# Minibinder variants against Burkholderia excisionase

The target was the excisionase from Burkholderia.

Target sequence: MNLIETAIATAGGITAFTKALNARIEKPVTYQAVRKWAAKGHLPRTEWTGETHYAAAIESITDQKVAKIDLLASLPGTSL

Starting binder sequence: SSELGKKFIEKTDAADAAAGDEDPGTTPSTKKFSVEELNAAYDAIENGTITDEIAEIILRIVNAL

Backbone model:
Amino acid sequence: MNLIETAIATAGGITAFTKALNARIEKPVTYQAVRKWAAKGHLPRTEWTGETHYAAAIESITDQKVAKIDLLASLPGTSL
Amino acid sequence: SSELGKKFIEKTDAADAAAGDEDPGTTPSTKKFSVEELNAAYDAIENGTITDEIAEIILRIVNAL
């Protein structure tokens, strides 16, 4: 189970996760976008550019069980 | 889950696939419908709580896509 799927499960499902996320970000996201992240196992490229702060919001939603630094480290562009 | 809910997911997924990655937080369906409307429909489908009001919204979306 990837970190995105773990975060969704921790929040109590995709509906609860997405509602909690939309409460913490400036521009709300669709459930389909969250489904795409879960399928890919990583957040979108805008996390690299600094345009969005989904990783910080997710850390807060999960009560730090899924850490911002781990979410950012799993981005494909960081190929560690 | 309902036939209407299945069609909603199929149509929204097809619209996203056709348009590619326009916005990492939204889908191409948001050009025609608000994020609020799309998410309310999805929420009702996931919870099995499709009201007559939400069914009308889902039908509008399915028929427009």

Nothing here was measured: every structure and every effect on binding is a computed prediction.

1. The first variant changed V to W at position 35, in helix 3 of the binder, and ranked worse than the starting design. Valine had rested against target P28 and T30, whereas with tryptophan the binder could not be placed reliably. The large indole ring probably did not fit a site suited to a small branched side chain. The starting design remained the template, the best design so far on which each new variant was built.

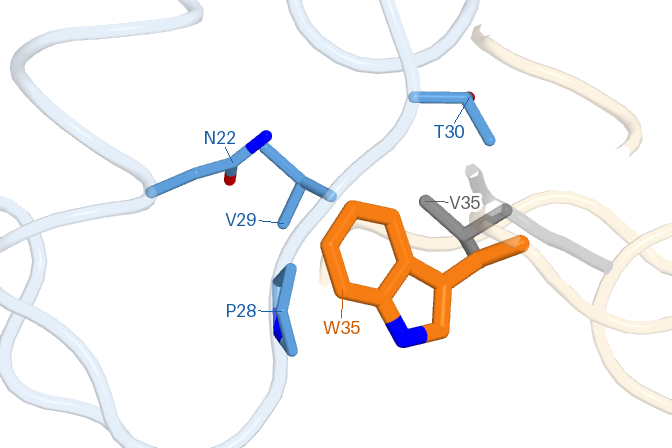
V to W at binder position 35 near target N22, P28, V29 and T30, with the old side chain in gray, the new one in orange and target residues in blue. In every panel, a dashed line is a polar contact in that particular model; the text counts only contacts that most of the models share.

2. Replacement of D to E at position 13, in helix 1, left predicted affinity about the same. Aspartate had formed a salt bridge with target R35, while the longer glutamate only grazed target Q32. Binder Y42 also moved from target R35 to Q32, and binder V35 gained contact with target V29. The salt bridge was either worth little or offset by these additions. The template kept D13.

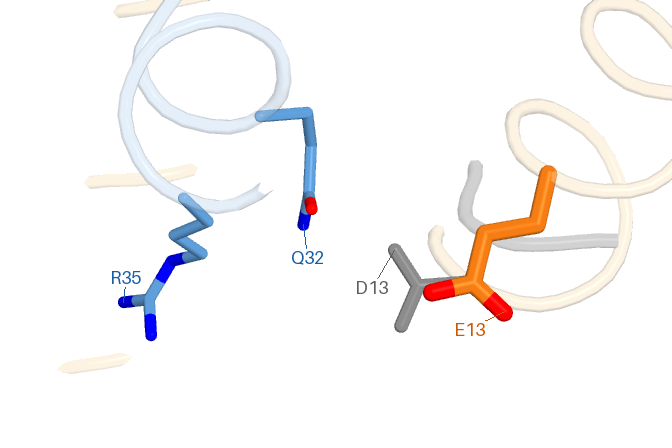
D to E at binder position 13, with target Q32 and R35.

3. Predicted affinity decreased with N to W at position 39, in helix 3. Asparagine had made hydrogen bonds to the backbone of target V29 and Y31 while lying against T30 and Y31. The variant gave no dependable binding pose. A small amide can both donate and accept hydrogen bonds along an exposed backbone, a role that the bulky indole presumably could not fill. N39 stayed in the template.

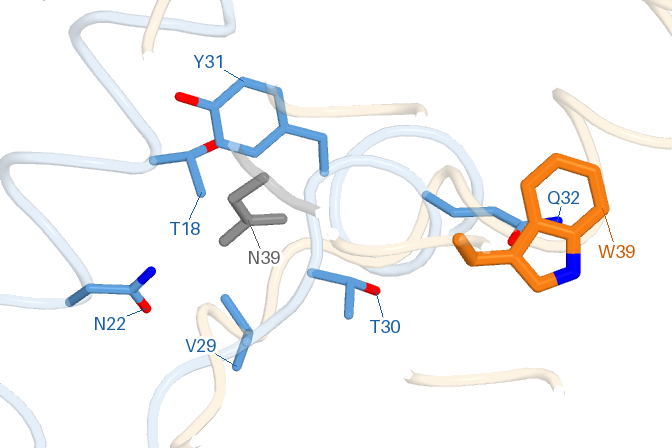
N to W at binder position 39, with the variant overlaid on the earlier design's pose near target V29, T30, Y31 and Q32.

4. The variant with T to Y at position 27, in the loop after helix 1, ranked level with the template. Threonine had touched target Q32, and tyrosine reached target A33 and K36 instead. Binder P24 also picked up target V29 and A33, and binder V35 picked up V29. The extra contact brought no computed advantage, and the replacement was not kept.

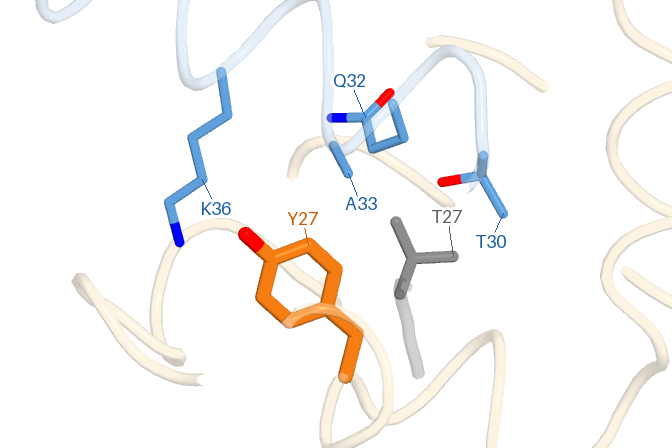
T to Y at binder position 27, beside target T30, Q32, A33 and K36.

5. Changing G to E at position 20, in the same loop, was computed to be neutral. Glycine had made only glancing contact with target K36. Glutamate could in principle pair with that lysine, but it found no lasting partner on the target, so a nearby opposite charge was apparently not enough. The template was unchanged.

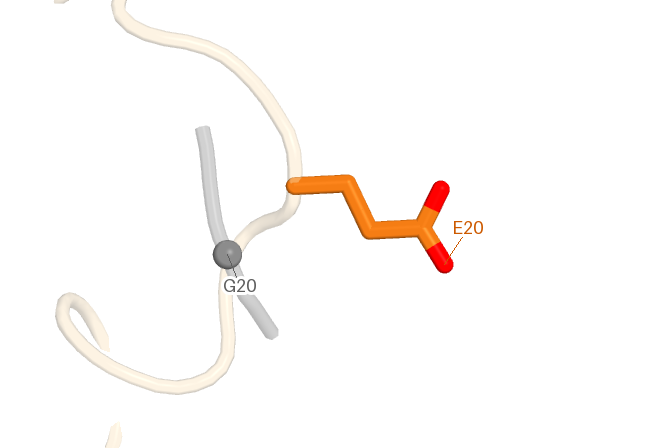
G to E at binder position 20, with no target residue near enough to be shown.

6. With D to W at position 43, in helix 3, predicted affinity hardly moved. Aspartate had formed a salt bridge with target K19 and leaned on target Y31. Tryptophan gave up the charge pair and spread across target T15, T18, K19 and Y31. Meanwhile binder V35 gained target V29, and binder N39 lost its packing against Y31. Broader surface coverage may have roughly repaid the lost interactions. The template retained D43.

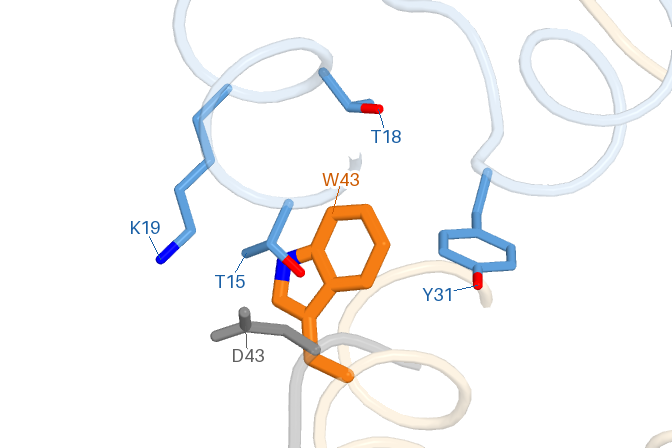
D to W at binder position 43, with target T15, T18, K19 and Y31.

7. A predicted loss followed from N to H at position 39. In place of the asparagine's defined hydrogen bonds to the target backbone at V29 and Y31, there was again no trustworthy pose. Histidine is much smaller than tryptophan and can both donate and accept hydrogen bonds, so polarity alone seemed insufficient. Together, the two variants suggested a need for the size and geometry of the amide, and N39 was retained.

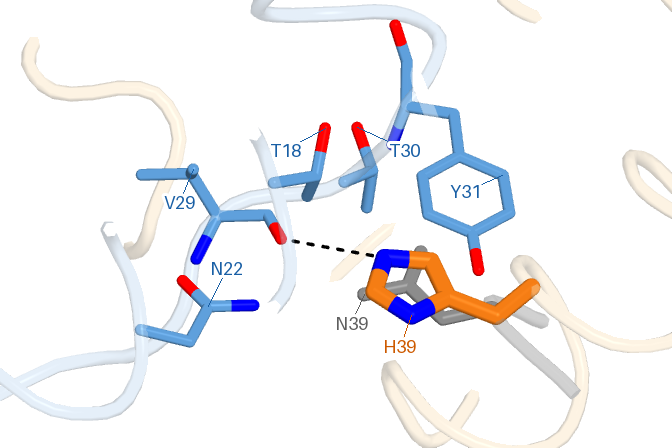
N to H at binder position 39, near target T18, N22, V29, T30 and Y31.

8. The replacement T to Q at position 30, in helix 2, made no appreciable difference to the ranking. The binder's threonine had only brushed target T30, and the longer glutamine settled against it more fully. Closer contact from a flexible polar side chain may have gained about as much as it cost in lost motion and hydration. It was not carried forward.

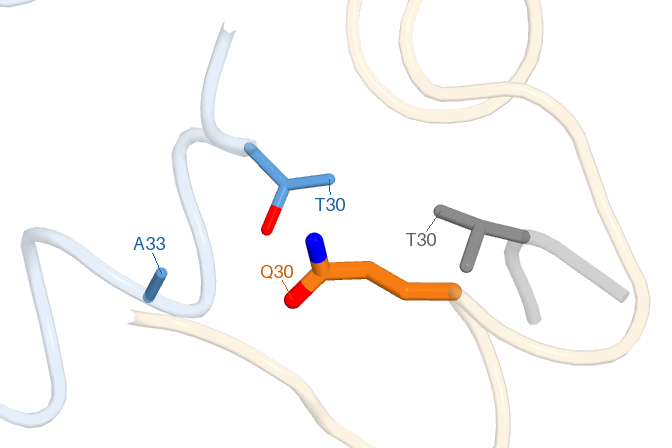
T to Q at binder position 30, with target T30 and A33.

9. Predicted affinity was essentially unchanged by D to H at position 43. The salt bridge with target K19 disappeared, and histidine made only faint contact with target T15, K19 and Y31. Unlike tryptophan, it offered no broad packing in exchange, which suggested that the aspartate's salt bridge contributed little in this template. The variant was set aside.

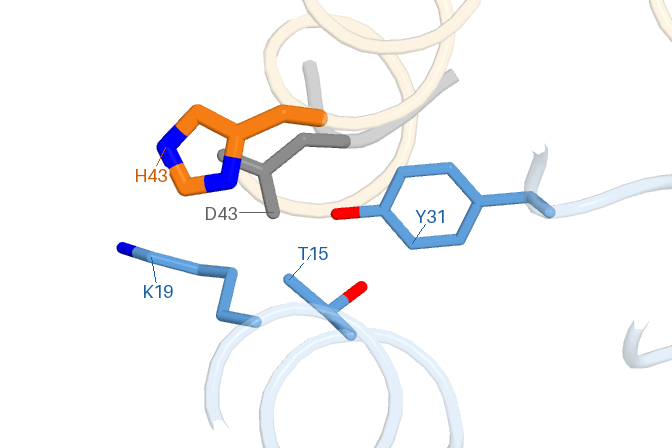
D to H at binder position 43, beside target T15, K19 and Y31.

10. Changing T to D at position 26, in the loop, produced a predicted gain. Threonine had just reached target A33, and aspartate had no persistent target contact, so the residue's own contacts did not explain the result. Elsewhere, binder T12 gained a hydrogen bond to target Q32, and binder P24 came to lie against target V29 and W37. Aspartate may have favored a loop shape or binder orientation that seated the proline against these nonpolar side chains. This variant became the template.

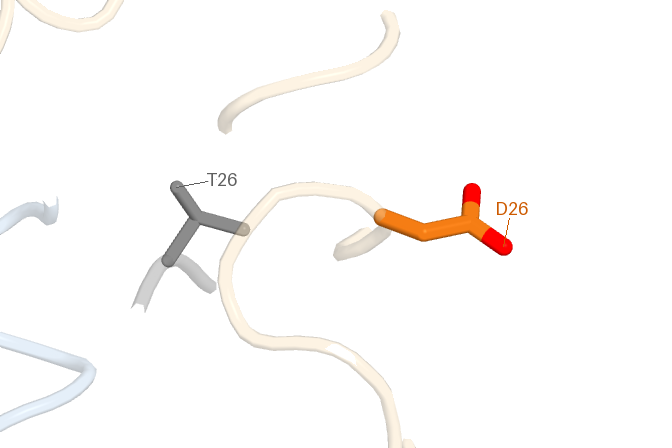
T to D at binder position 26, with the old binder overlaid on the new pose and no target residue close enough to be drawn.

11. On the new template, D to E at position 21, also in the loop, was computed to be unfavorable. Aspartate, paired with target K36 in the starting design, by now only skimmed target K40, H42, L43, P44 and R45. Glutamate formed a salt bridge with K40, but the hydrogen bond from binder T12 to target Q32 was lost. Reaching the lysine may have drawn the binder away from a better arrangement. The template kept D21.

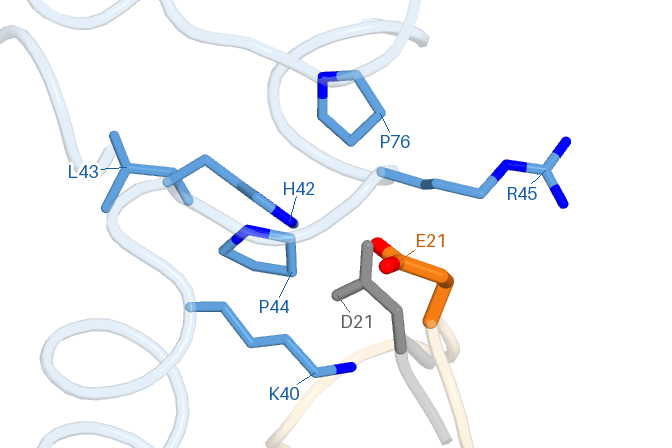
D to E at binder position 21, with target K40, H42, L43, P44 and R45.

12. Predicted affinity increased with D to E at position 43. Both acids made a salt bridge with target K19, formed a hydrogen bond to target Y31 and lay against that tyrosine, so the partners alone did not account for the difference. The extra methylene group may have allowed the same interactions with less strain. That reading also fitted the ease with which tryptophan and histidine had stood in for aspartate on the earlier template. E43 joined D26 in the template.

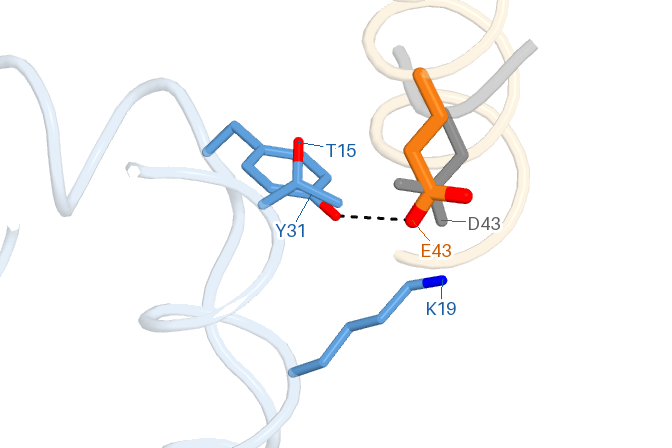
D to E at binder position 43, near target T15, K19 and Y31.

13. The variant carrying D to I at position 16, in helix 1, ranked alongside the template. Aspartate had been linked to target K36 by a backbone hydrogen bond. Isoleucine preserved that bond and added packing against target Q32 and K36, while binder E22 gained contact with target R45. These additions gave no net predicted benefit, perhaps because a nonpolar side chain gains little among such polar neighbors. D16 remained.

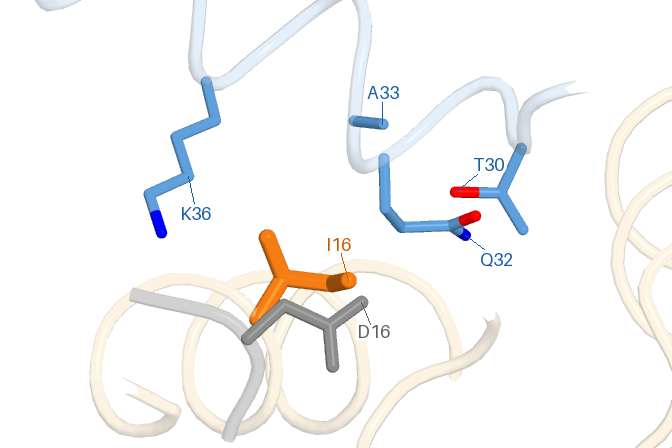
D to I at binder position 16, with target T30, Q32, A33 and K36.

14. Neither a gain nor a loss was predicted for E to D at position 46, in helix 3. Glutamate had no consistent contact with the target, whereas the shorter aspartate formed a hydrogen bond to target T15. A bond at the edge of an interface competes with water, which could explain why this one counted for so little. The replacement was not adopted.

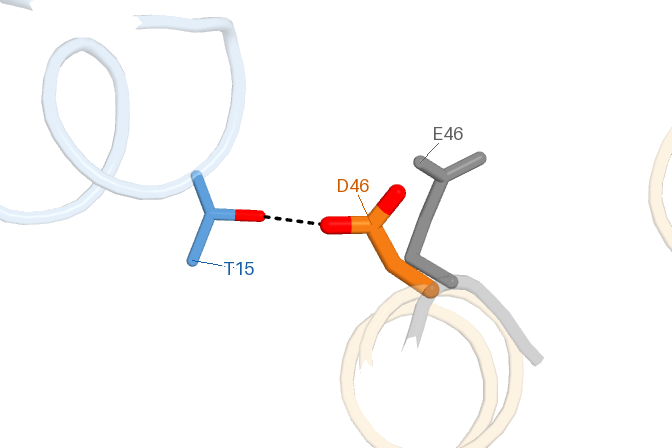
E to D at binder position 46, beside target T15.

15. The ranking held steady with D to N at position 16. The backbone hydrogen bond to target K36 gave way to light contact with target Q32, A33 and K36. As with isoleucine, removing the negative charge had no evident cost, which suggested that this template relied little on the residue at that position. The template again kept D16.

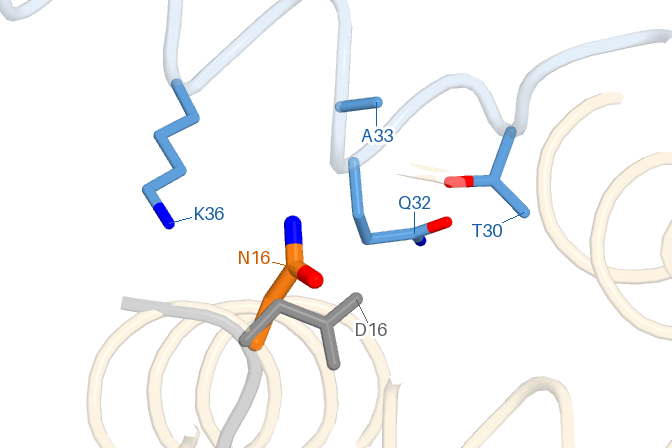
D to N at binder position 16, near target T30, Q32, A33 and K36.

16. Predicted affinity was far higher with S to L at position 29, in helix 2. Serine had not engaged the target in any sustained way, but leucine reached across to lie against target Q32. Binder D16 also gained packing against target Q32 and K36, along with a salt bridge to K36. Leucine probably filled a gap beside the glutamine and helped helix 1 settle onto the target, although the direct and indirect contributions could not be separated. L29 entered the template with D26 and E43.

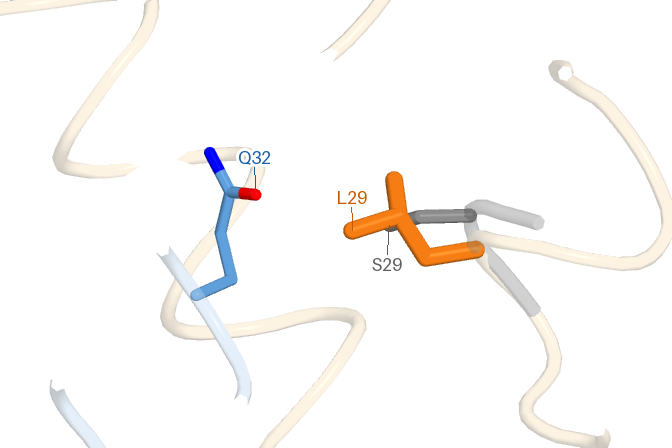
S to L at binder position 29, with target Q32.

17. The replacement P to S at position 24, in the loop, lowered predicted affinity. Proline had nestled among target V29, W37, P44 and Y54, while serine made only a backbone hydrogen bond to Y54. Binder E22 gained a salt bridge with target K36, and binder D26 gained contact with target V29 and a hydrogen bond to the backbone of target T30. However, binder T12 lost its hydrogen bond to target Q32, and binder D13 and D23 lost their packing against target R35 and T46, respectively. The new, mostly polar contacts apparently could not replace a rigid ring in a hydrophobic site. The template kept P24.

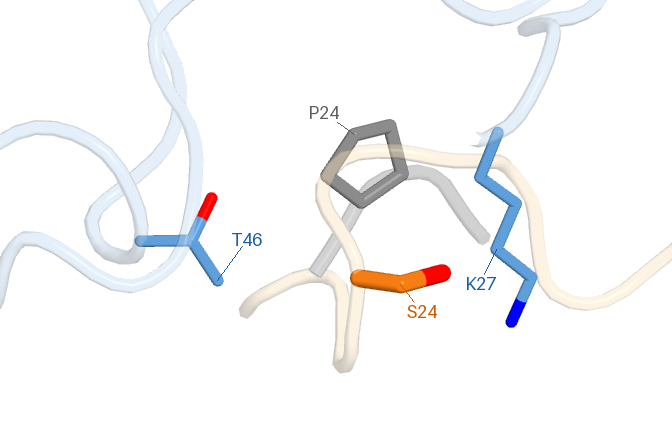
P to S at binder position 24, with the old binder overlaid on the new pose and target K27 and T46 shown.

The best design overall was variant 16, which combined T to D at position 26, S to L at position 29 and D to E at position 43. It ranked far better than the starting design, and its interface was predicted with confidence.

Final binder sequence: SSELGKKFIEKTDAADAAAGDEDPGDTPLTKKFSVEELNAAYEAIENGTITDEIAEIILRIVNAL

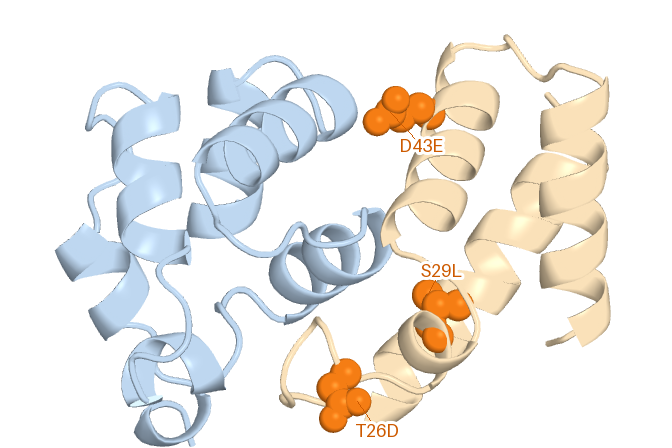
The whole final complex, with the target in pale blue, the binder in pale orange and the side chains that differ from the start as orange spheres.

The predictions favored a binder that covered the target from P28 to W37 with closely fitting side chains. On helix 3, they preferred a compact valine at position 35 against target P28, V29 and T30, and an asparagine at position 39 to bond with the target backbone. At position 43 they preferred glutamate to aspartate for reaching target K19 and Y31. Binder Y42, against target Y31 and R35, and binder T12, bonded to target Q32, also belonged to the modelled interface but were never varied.

In the binder's loop, the predictions favored proline at position 24, among target V29, W37, P44 and Y54, and aspartate at position 26, which probably acted indirectly. The largest predicted gain came from a hydrophobic leucine at position 29 against target Q32, accompanied by closer engagement of binder D16 with target K36.

The computed rankings argued against tryptophan at binder position 35, aromatic rings at 39, serine at 24 and a longer acid at 21. Added contacts from binder positions 27, 30 and 46 made no clear difference. Overall, the predictions favored preserving the fit of P24, V35 and N39 and filling the space beside target Q32 over simply adding hydrogen bonds or salt bridges.